Interviewer: The target is a HicA family toxin from a type II toxin-antitoxin system.

Its sequence is: MKAISGKEFARILEKKGWKLIRVKGSHHIYMKEGNPARISVPIHGNKPLKKGLLRYFMKITRIKEEDLITKI

The starting design, an 89-residue minibinder, is: SVIMKYFLKLKKLFLDYKKKVIKEKGIKPKDDIDFKTDIVNQGISFAKFVLEEGGYEDIIDWLEKSGFSKEFIKEFKRIYKKFEKEASQ

Modelled complex:
């Protein structure tokens, strides 16, 4: 699985209908209508997300690895 | 199940922390309270994922970077280590 930054993942979230509802420091919090989850994405320039955190985000948002590759 | 047993223990740890956050309502800025509440809820969800799928080092790193106290993280580690021991039997 390719490394992806919080910034890049946030763009994918937006394309998938997630909306930014709060920014606190480096944490950008996303919500999607009809989904109870809140996704706190750490954004530090181009710094990659930890892979375990990315895997967790992908599970709760149902974003697949192919969606990450298509972006690039 | 072993996962459910330890998930309930970790969930309680997070909810006890949330009670402390809620007591600061009206004392600390509202955005701090809202953020901490969202982080707690995300922590409960992430902890269940880690019990089910792995990722212990990733959730520890996340706890540290999300502003959880050293005492909180120590107790999280203690509960998780008991889970590992029981799950491996």
């Amino acid at each position: 699985m390719k490394a992806i930054s919080g910034k890049e993942f946030a763009r994918i979230l937006e394309k998938k209908g997630w909306k930014l509802i709060r920014v606190k420091g480096s944490h950008h919090i996303y919500m999607k209508e009809g989904n109870p989850a809140r996704i706190s994405v750490p954004i530090h320039g181009n710094k990659p997300l930890k892979k375990g955190l990315l895997r967790y985000f992908m599970k709760i948002t149902r974003i697949k690895e192919e969606d990450l590759i298509t972006k690039i | 199940s072993v996962i459910m047993k330890y998930f309930l223990k970790l969930k309680k740890l997070f909810l006890d922390y949330k009670k402390k956050v809620i007591k600061e309502k009206g004392i600390k800025p509202k955005d701090d309270i809202d953020f901490k509440t969202d982080i707690v809820n995300q922590g409960i969800s992430f902890a269940k994922f880690v019990l089910e799928e792995g990722g212990y080092e990733d959730i520890i790193d996340w706890l540290e970077k999300s502003g959880f106290s050293k005492e909180f993280i120590k107790e999280f580690k203690r509960i998780y280590k008991k889970f590992e021991k029981e799950a491996s039997q």

What site does it cover?

Designer: A surface rich in positive charge. The binder's second helix runs from the target's strand residues Arg22, Lys24, His27, Ile29 and Ser40 to a target helix carrying Gly52, Leu53, Arg55, Tyr56 and Lys59. The binder's third helix also meets that target helix. All structures and outcomes here are computed, and none is measured.

Interviewer: The first step puts lysine in place of the binder's Glu53. What happens?

Designer: Predicted affinity decreases sharply. Glu53, on the second helix, forms a salt bridge with target Lys59, and the variant cannot be placed reliably. A likely cause is repulsion between the new lysine and this positive patch.

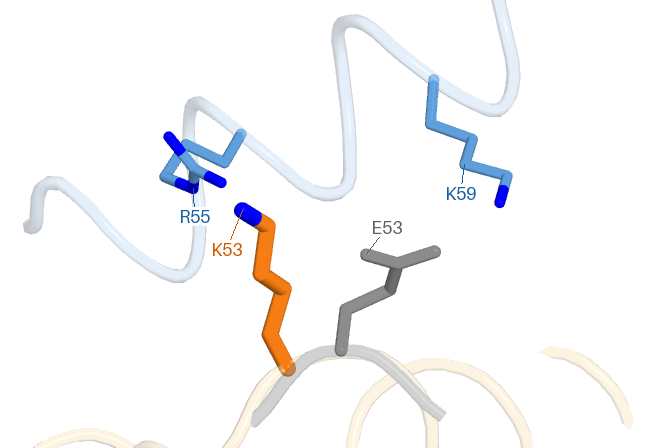
Lysine (orange) in place of Glu53 (gray), laid onto the earlier design's pose, with target Arg55 and Lys59 in blue. Here and below, any dashes link polar atoms that lie close in one sampled model; a bond that most other predictions lack is treated as absent in the text.

Interviewer: What about histidine in place of Phe49, on the same helix?

Designer: It ranks lower. Phenylalanine lies against target Arg55, Tyr56 and Lys59, while histidine keeps only Tyr56. The smaller, more polar ring probably covers the hydrocarbon stems of arginine and lysine less well.

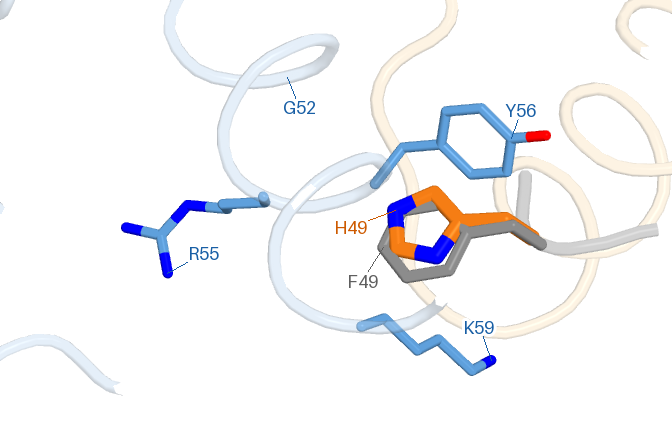
Histidine in place of Phe49, with target Gly52, Arg55, Tyr56 and Lys59.

Interviewer: And tyrosine in place of Asp61, on the third helix?

Designer: A predicted loss, so the start remains the working design. Aspartate only grazes target Lys50. Tyrosine rests against it, and binder Asp31 gains a salt bridge with target Arg22. Those additions may not repay removing a negative charge near a lysine.

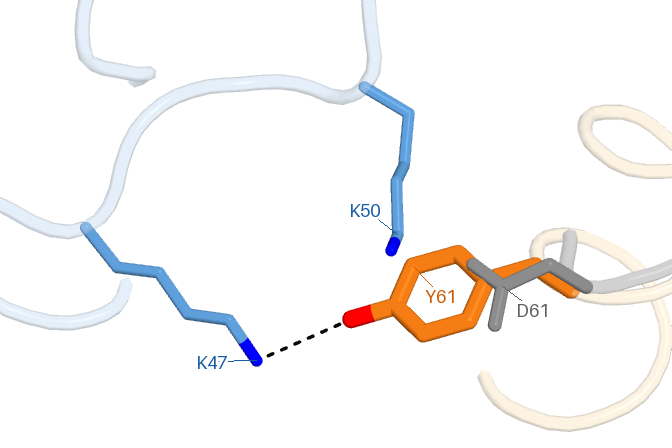
Tyrosine in place of Asp61, with target Lys47 and Lys50.

Interviewer: How does phenylalanine in place of Gly55 fare?

Designer: Predicted affinity increases, and the mutation joins the working design. This loop glycine has no lasting contact, whereas the ring reaches target Lys51, Gly52 and Arg55. Binder Phe46 also gains contact with target Gly52, and binder Asp58 with target Lys50. The extra packing seems to outweigh losing the salt bridge from binder Glu53 to target Lys59.

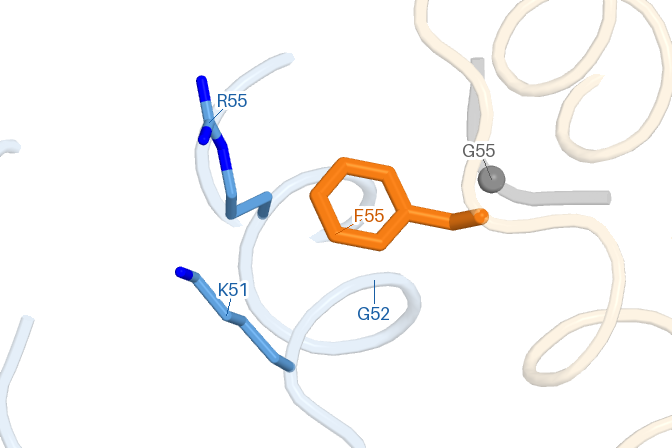
Phenylalanine in place of Gly55, with target Lys51, Gly52 and Arg55.

Interviewer: The next step combines alanine in place of Asp32 with tyrosine in place of Trp62. The result?

Designer: It ranks far lower. On the second helix, alanine gives up the salt bridge to target Lys24, and binder Phe35 loses target Lys24, His27 and Ile29. On the third, tyrosine keeps tryptophan's contact with target Leu53, adds target His27 and Pro42, and hydrogen-bonds to the target's Ser40 backbone. The lost grip around Lys24 may be the cost, but neither mutation can take the blame alone.

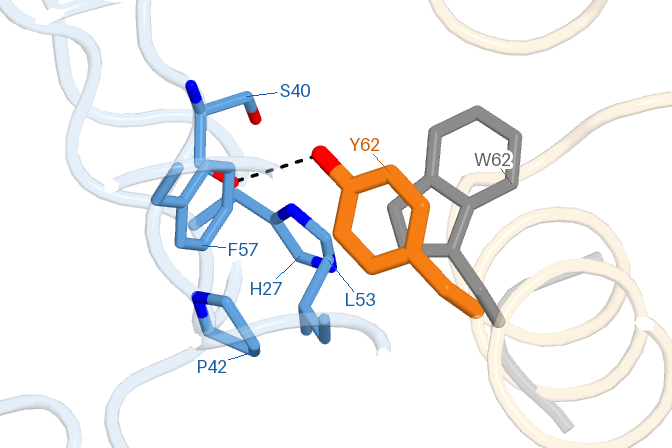
Tyrosine in place of Trp62, with target His27, Ser40, Pro42, Leu53 and Phe57.

Interviewer: What does leucine in place of Asp32 do by itself?

Designer: It underperforms in silico. The salt bridge with target Lys24 disappears, and leucine finds no steady partner, which suggests that this position contributes through its charge.

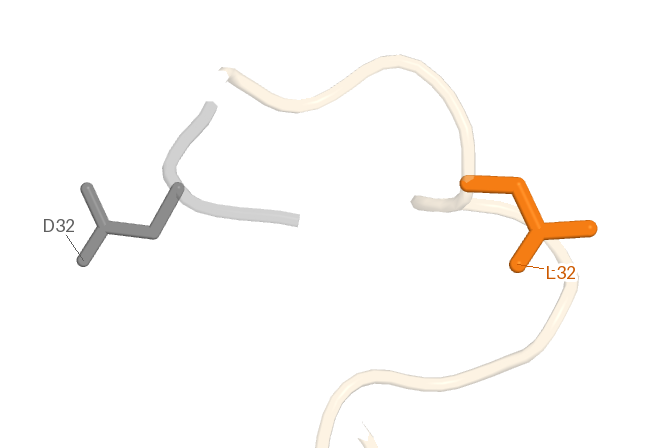
Leucine in place of Asp32, with the old binder laid onto the new pose and no target residue close enough to draw.

Interviewer: And lysine in place of Asp38, with threonine in place of Lys65?

Designer: A large predicted loss, with no dependable model of the complex. Asp38, on the second helix, pairs with target Arg22 and Arg38, so a lysine there would plausibly be repelled. Removing the third helix's Lys65 might ease repulsion from target Lys47, but the two effects cannot be separated.

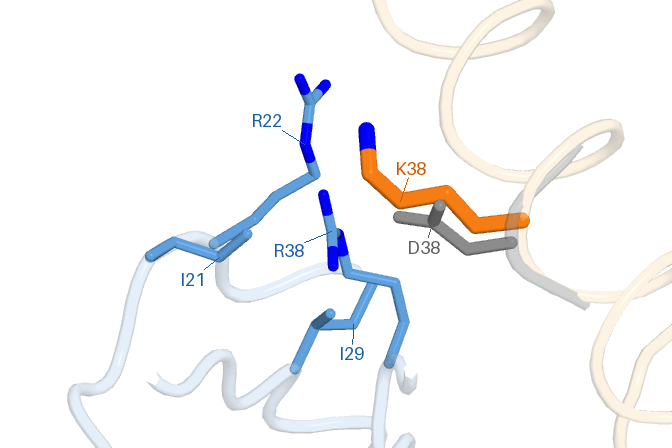
Lysine in place of Asp38, with target Ile21, Arg22, Ile29 and Arg38.

Interviewer: What about serine in place of Phe46, plus aspartate in place of Glu53?

Designer: Predicted affinity decreases greatly, and the binder's placement becomes uncertain. Phe46, on the second helix, sits against target Gly52, Leu53 and Tyr56, while Glu53 now only brushes target Lys59. Trading a large hydrophobic ring for a small polar group is the likelier cause, though this step does not isolate it.

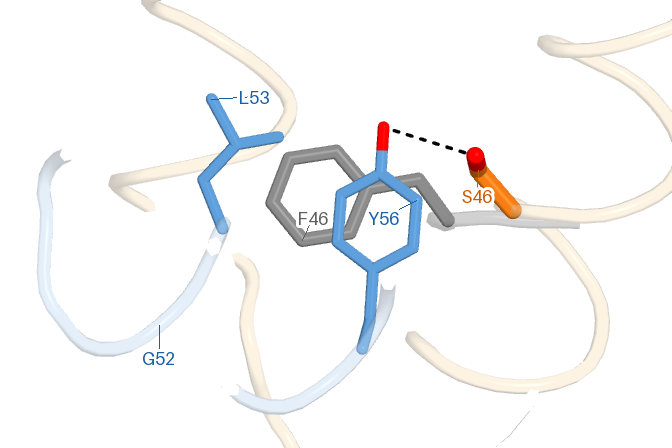
Serine in place of Phe46, with target Gly52, Leu53 and Tyr56.

Interviewer: How does asparagine in place of Phe49 compare?

Designer: It ranks far below the working design. Asparagine keeps target Tyr56 and hydrogen-bonds to target Lys59, but loses the ring's packing against target Arg55 and Lys59. Binder Glu53 gains salt bridges with both, apparently too little compensation. Together with histidine, this points to a need for broad nonpolar surface here.

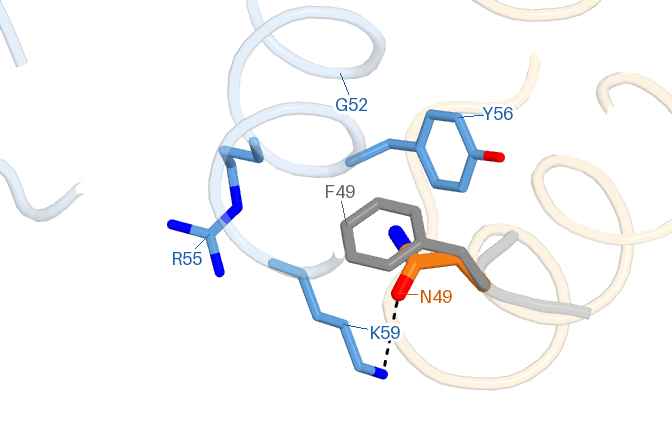
Asparagine in place of Phe49, with target Gly52, Arg55, Tyr56 and Lys59.

Interviewer: And aspartate in place of Phe49, alongside phenylalanine in place of Asp58?

Designer: The pair underperforms heavily in silico and yields no trustworthy pose. It removes both the Phe49 ring and the third helix's Asp58, which touches target Lys50 and Gly52 and hydrogen-bonds to the latter's backbone. A phenylalanine side chain cannot make that bond, so either mutation could contribute.

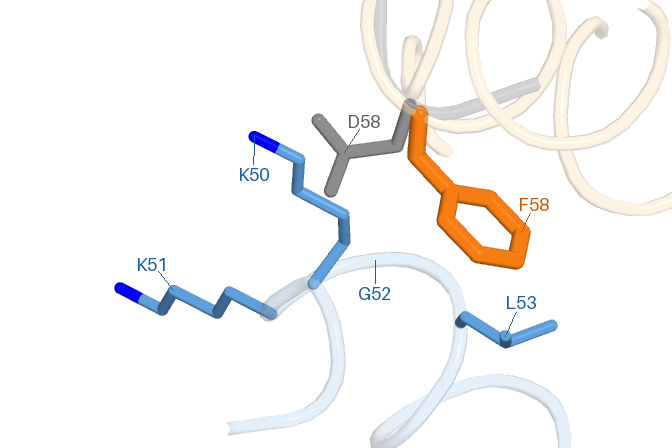
Phenylalanine in place of Asp58, laid onto the earlier design's pose, with target Lys50, Lys51, Gly52 and Leu53.

Interviewer: What comes of glutamine in place of Asp32, with arginine in place of Glu52?

Designer: A steep predicted loss. These second-helix acids form salt bridges with target Lys24 and Lys59 respectively, and neither replacement holds a contact. Losing both charge pairs probably explains it, in unknown proportions.

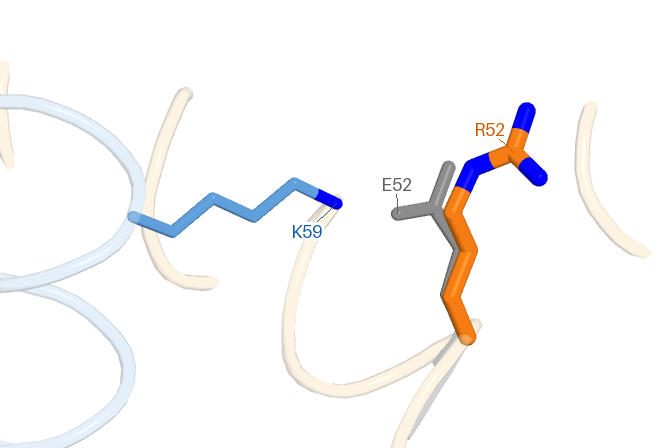
Arginine in place of Glu52, with target Lys59.

Interviewer: And glycine in place of Ser45, on the second helix?

Designer: It ranks higher and becomes the working design. Serine touches and hydrogen-bonds to target Tyr56, which glycine hardly reaches. Meanwhile, binder Gln42 shifts its packing from target Tyr56 to Phe57. Glycine usually destabilizes a helix, but the freed space may let the surfaces settle together. The contacts alone do not establish why it helps.

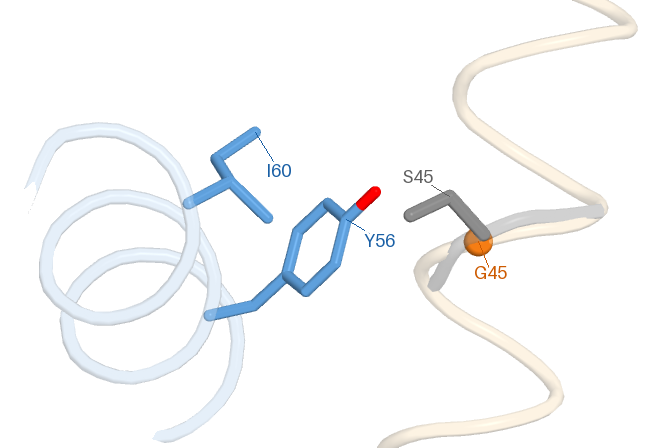
Glycine in place of Ser45, with target Tyr56 and Ile60.

Interviewer: What if glycine goes back in place of Phe55?

Designer: Predicted affinity decreases sharply, so phenylalanine stays. The loop loses its hold on target Lys51, Gly52 and Arg55, although binder Glu53 gains a salt bridge with that arginine. Again, the ring appears to be worth more than a charge pair from Glu53.

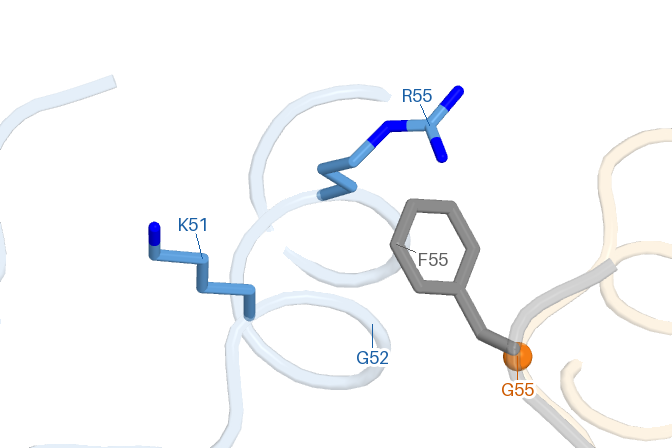
Glycine in place of Phe55, with target Lys51, Gly52 and Arg55.

Interviewer: How about serine in place of Pro29, with leucine in place of Lys36?

Designer: A predicted gain, and both mutations are carried forward. Position 29 is in a loop and position 36 on the second helix, and neither holds a target contact before or after. Elsewhere, binder Phe35 gains target Arg22 and binder Asp38 gains target Ile29, while binder Asp34 loses a salt bridge with target Arg22. The helix may sit differently, but the contacts give no direct explanation, and neither mutation earns separate credit.

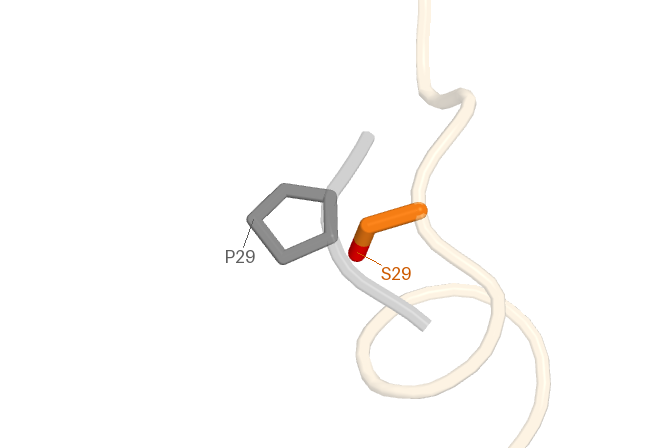
Serine in place of Pro29, with no target residue near enough to show.

Interviewer: What does alanine in place of Gln42 do?

Designer: It ranks much lower. From the middle of the second helix, glutamine hydrogen-bonds to the target's Ser40 backbone and nestles against target Ser40 and Phe57. Alanine merely skims target Arg38, Ser40 and Tyr56. New hydrogen bonds, from binder Phe46 to target Tyr56 and from binder Lys65 and Ser66 to target His27, seem unable to replace that anchor.

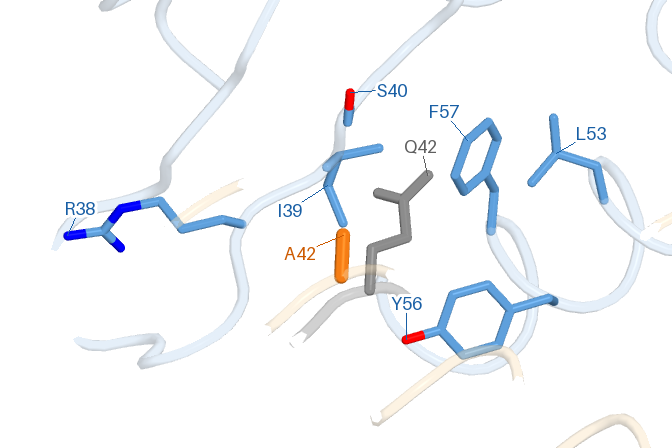
Alanine in place of Gln42, with target Arg38, Ser40, Tyr56 and Phe57 among the residues shown.

Interviewer: And isoleucine in place of Gln42?

Designer: A large predicted loss as well. Isoleucine fits against target Arg38, Ile39 and Ser40, but lacks the backbone hydrogen bond and the contact with target Phe57. Since both a small and a bulky nonpolar residue fall short, glutamine's reach and polar tip probably matter.

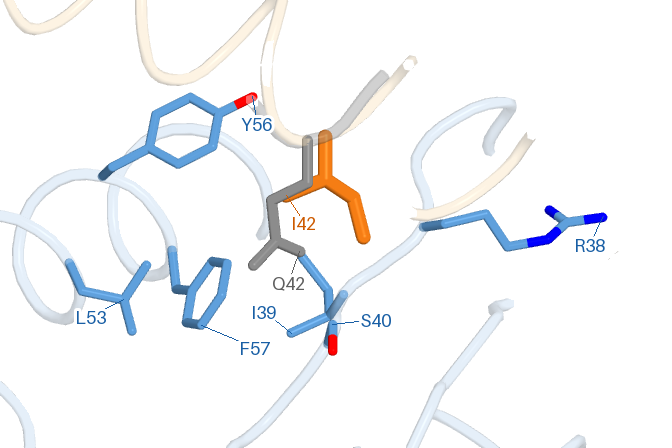
Isoleucine in place of Gln42, with target Arg38, Ile39, Ser40 and Phe57 among the residues shown.

Interviewer: What about glutamate in place of Phe35, with asparagine in place of Asp58?

Designer: That step strongly underperforms in silico. Phe35 covers target Arg22, Lys24, His27 and Ile29. Glutamate keeps the first two and forms a salt bridge with Lys24, but binder Asp31 and Asp32 lose their salt bridges, and binder Asp38 loses target Ile29. Asparagine preserves most of Asp58's contacts, dropping its charge and a hydrogen bond to the target's Lys51 backbone. The missing ring looks more disruptive, though both mutations may count.

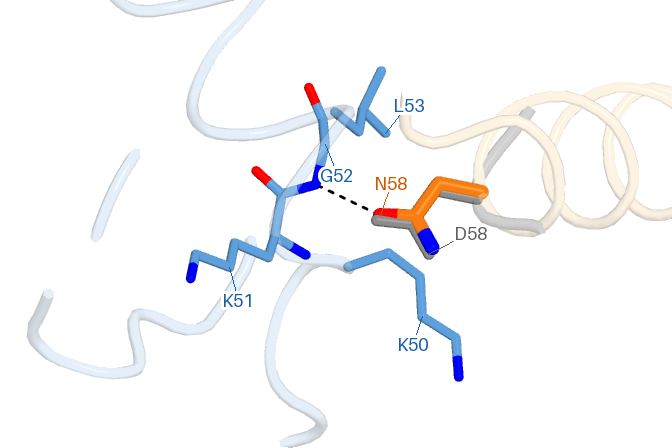
Asparagine in place of Asp58, with target Lys50, Lys51, Gly52 and Leu53.

Interviewer: Which design ranks highest overall?

Designer: The one with serine in place of Pro29, leucine in place of Lys36, glycine in place of Ser45 and phenylalanine in place of Gly55. It ranks far above the start, and its interface is predicted with confidence.

Its sequence is: SVIMKYFLKLKKLFLDYKKKVIKEKGIKSKDDIDFLTDIVNQGIGFAKFVLEEGFYEDIIDWLEKSGFSKEFIKEFKRIYKKFEKEASQ

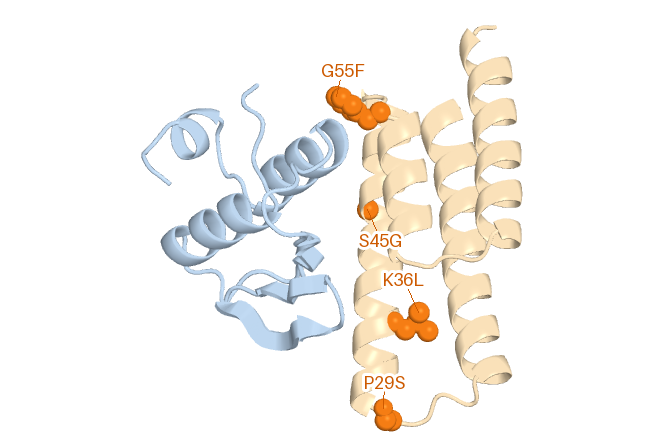
The whole final complex, with the target pale blue, the binder pale orange and the side chains that differ from the start as orange spheres.

Interviewer: So what does this target want from a binder?

Designer: The predictions favor aromatic packing around a polar anchor, flanked by acids. Binder Phe35 covers the target's strands, while Phe46, Phe49, Phe55 and Trp62 cover its helix. Binder Gln42 supplies the anchor to the target's Ser40 backbone. Single mutations give the firmest support for Gln42, Phe49 and Phe55.

The binder's Asp31, Asp32, Asp38 and Glu52 pair with target arginines and lysines, its Asp58 bonds to the backbone at the start of the target helix, and aspartate outranks tyrosine at binder position 61. Glycine is favored over serine at binder position 45, as is the combination of Ser29 and Leu36.

The predictions disfavor swapping interface rings for smaller or polar residues, making binder position 42 nonpolar, and removing or reversing negative charges that face the target's positive surface, even when new contacts appear in exchange.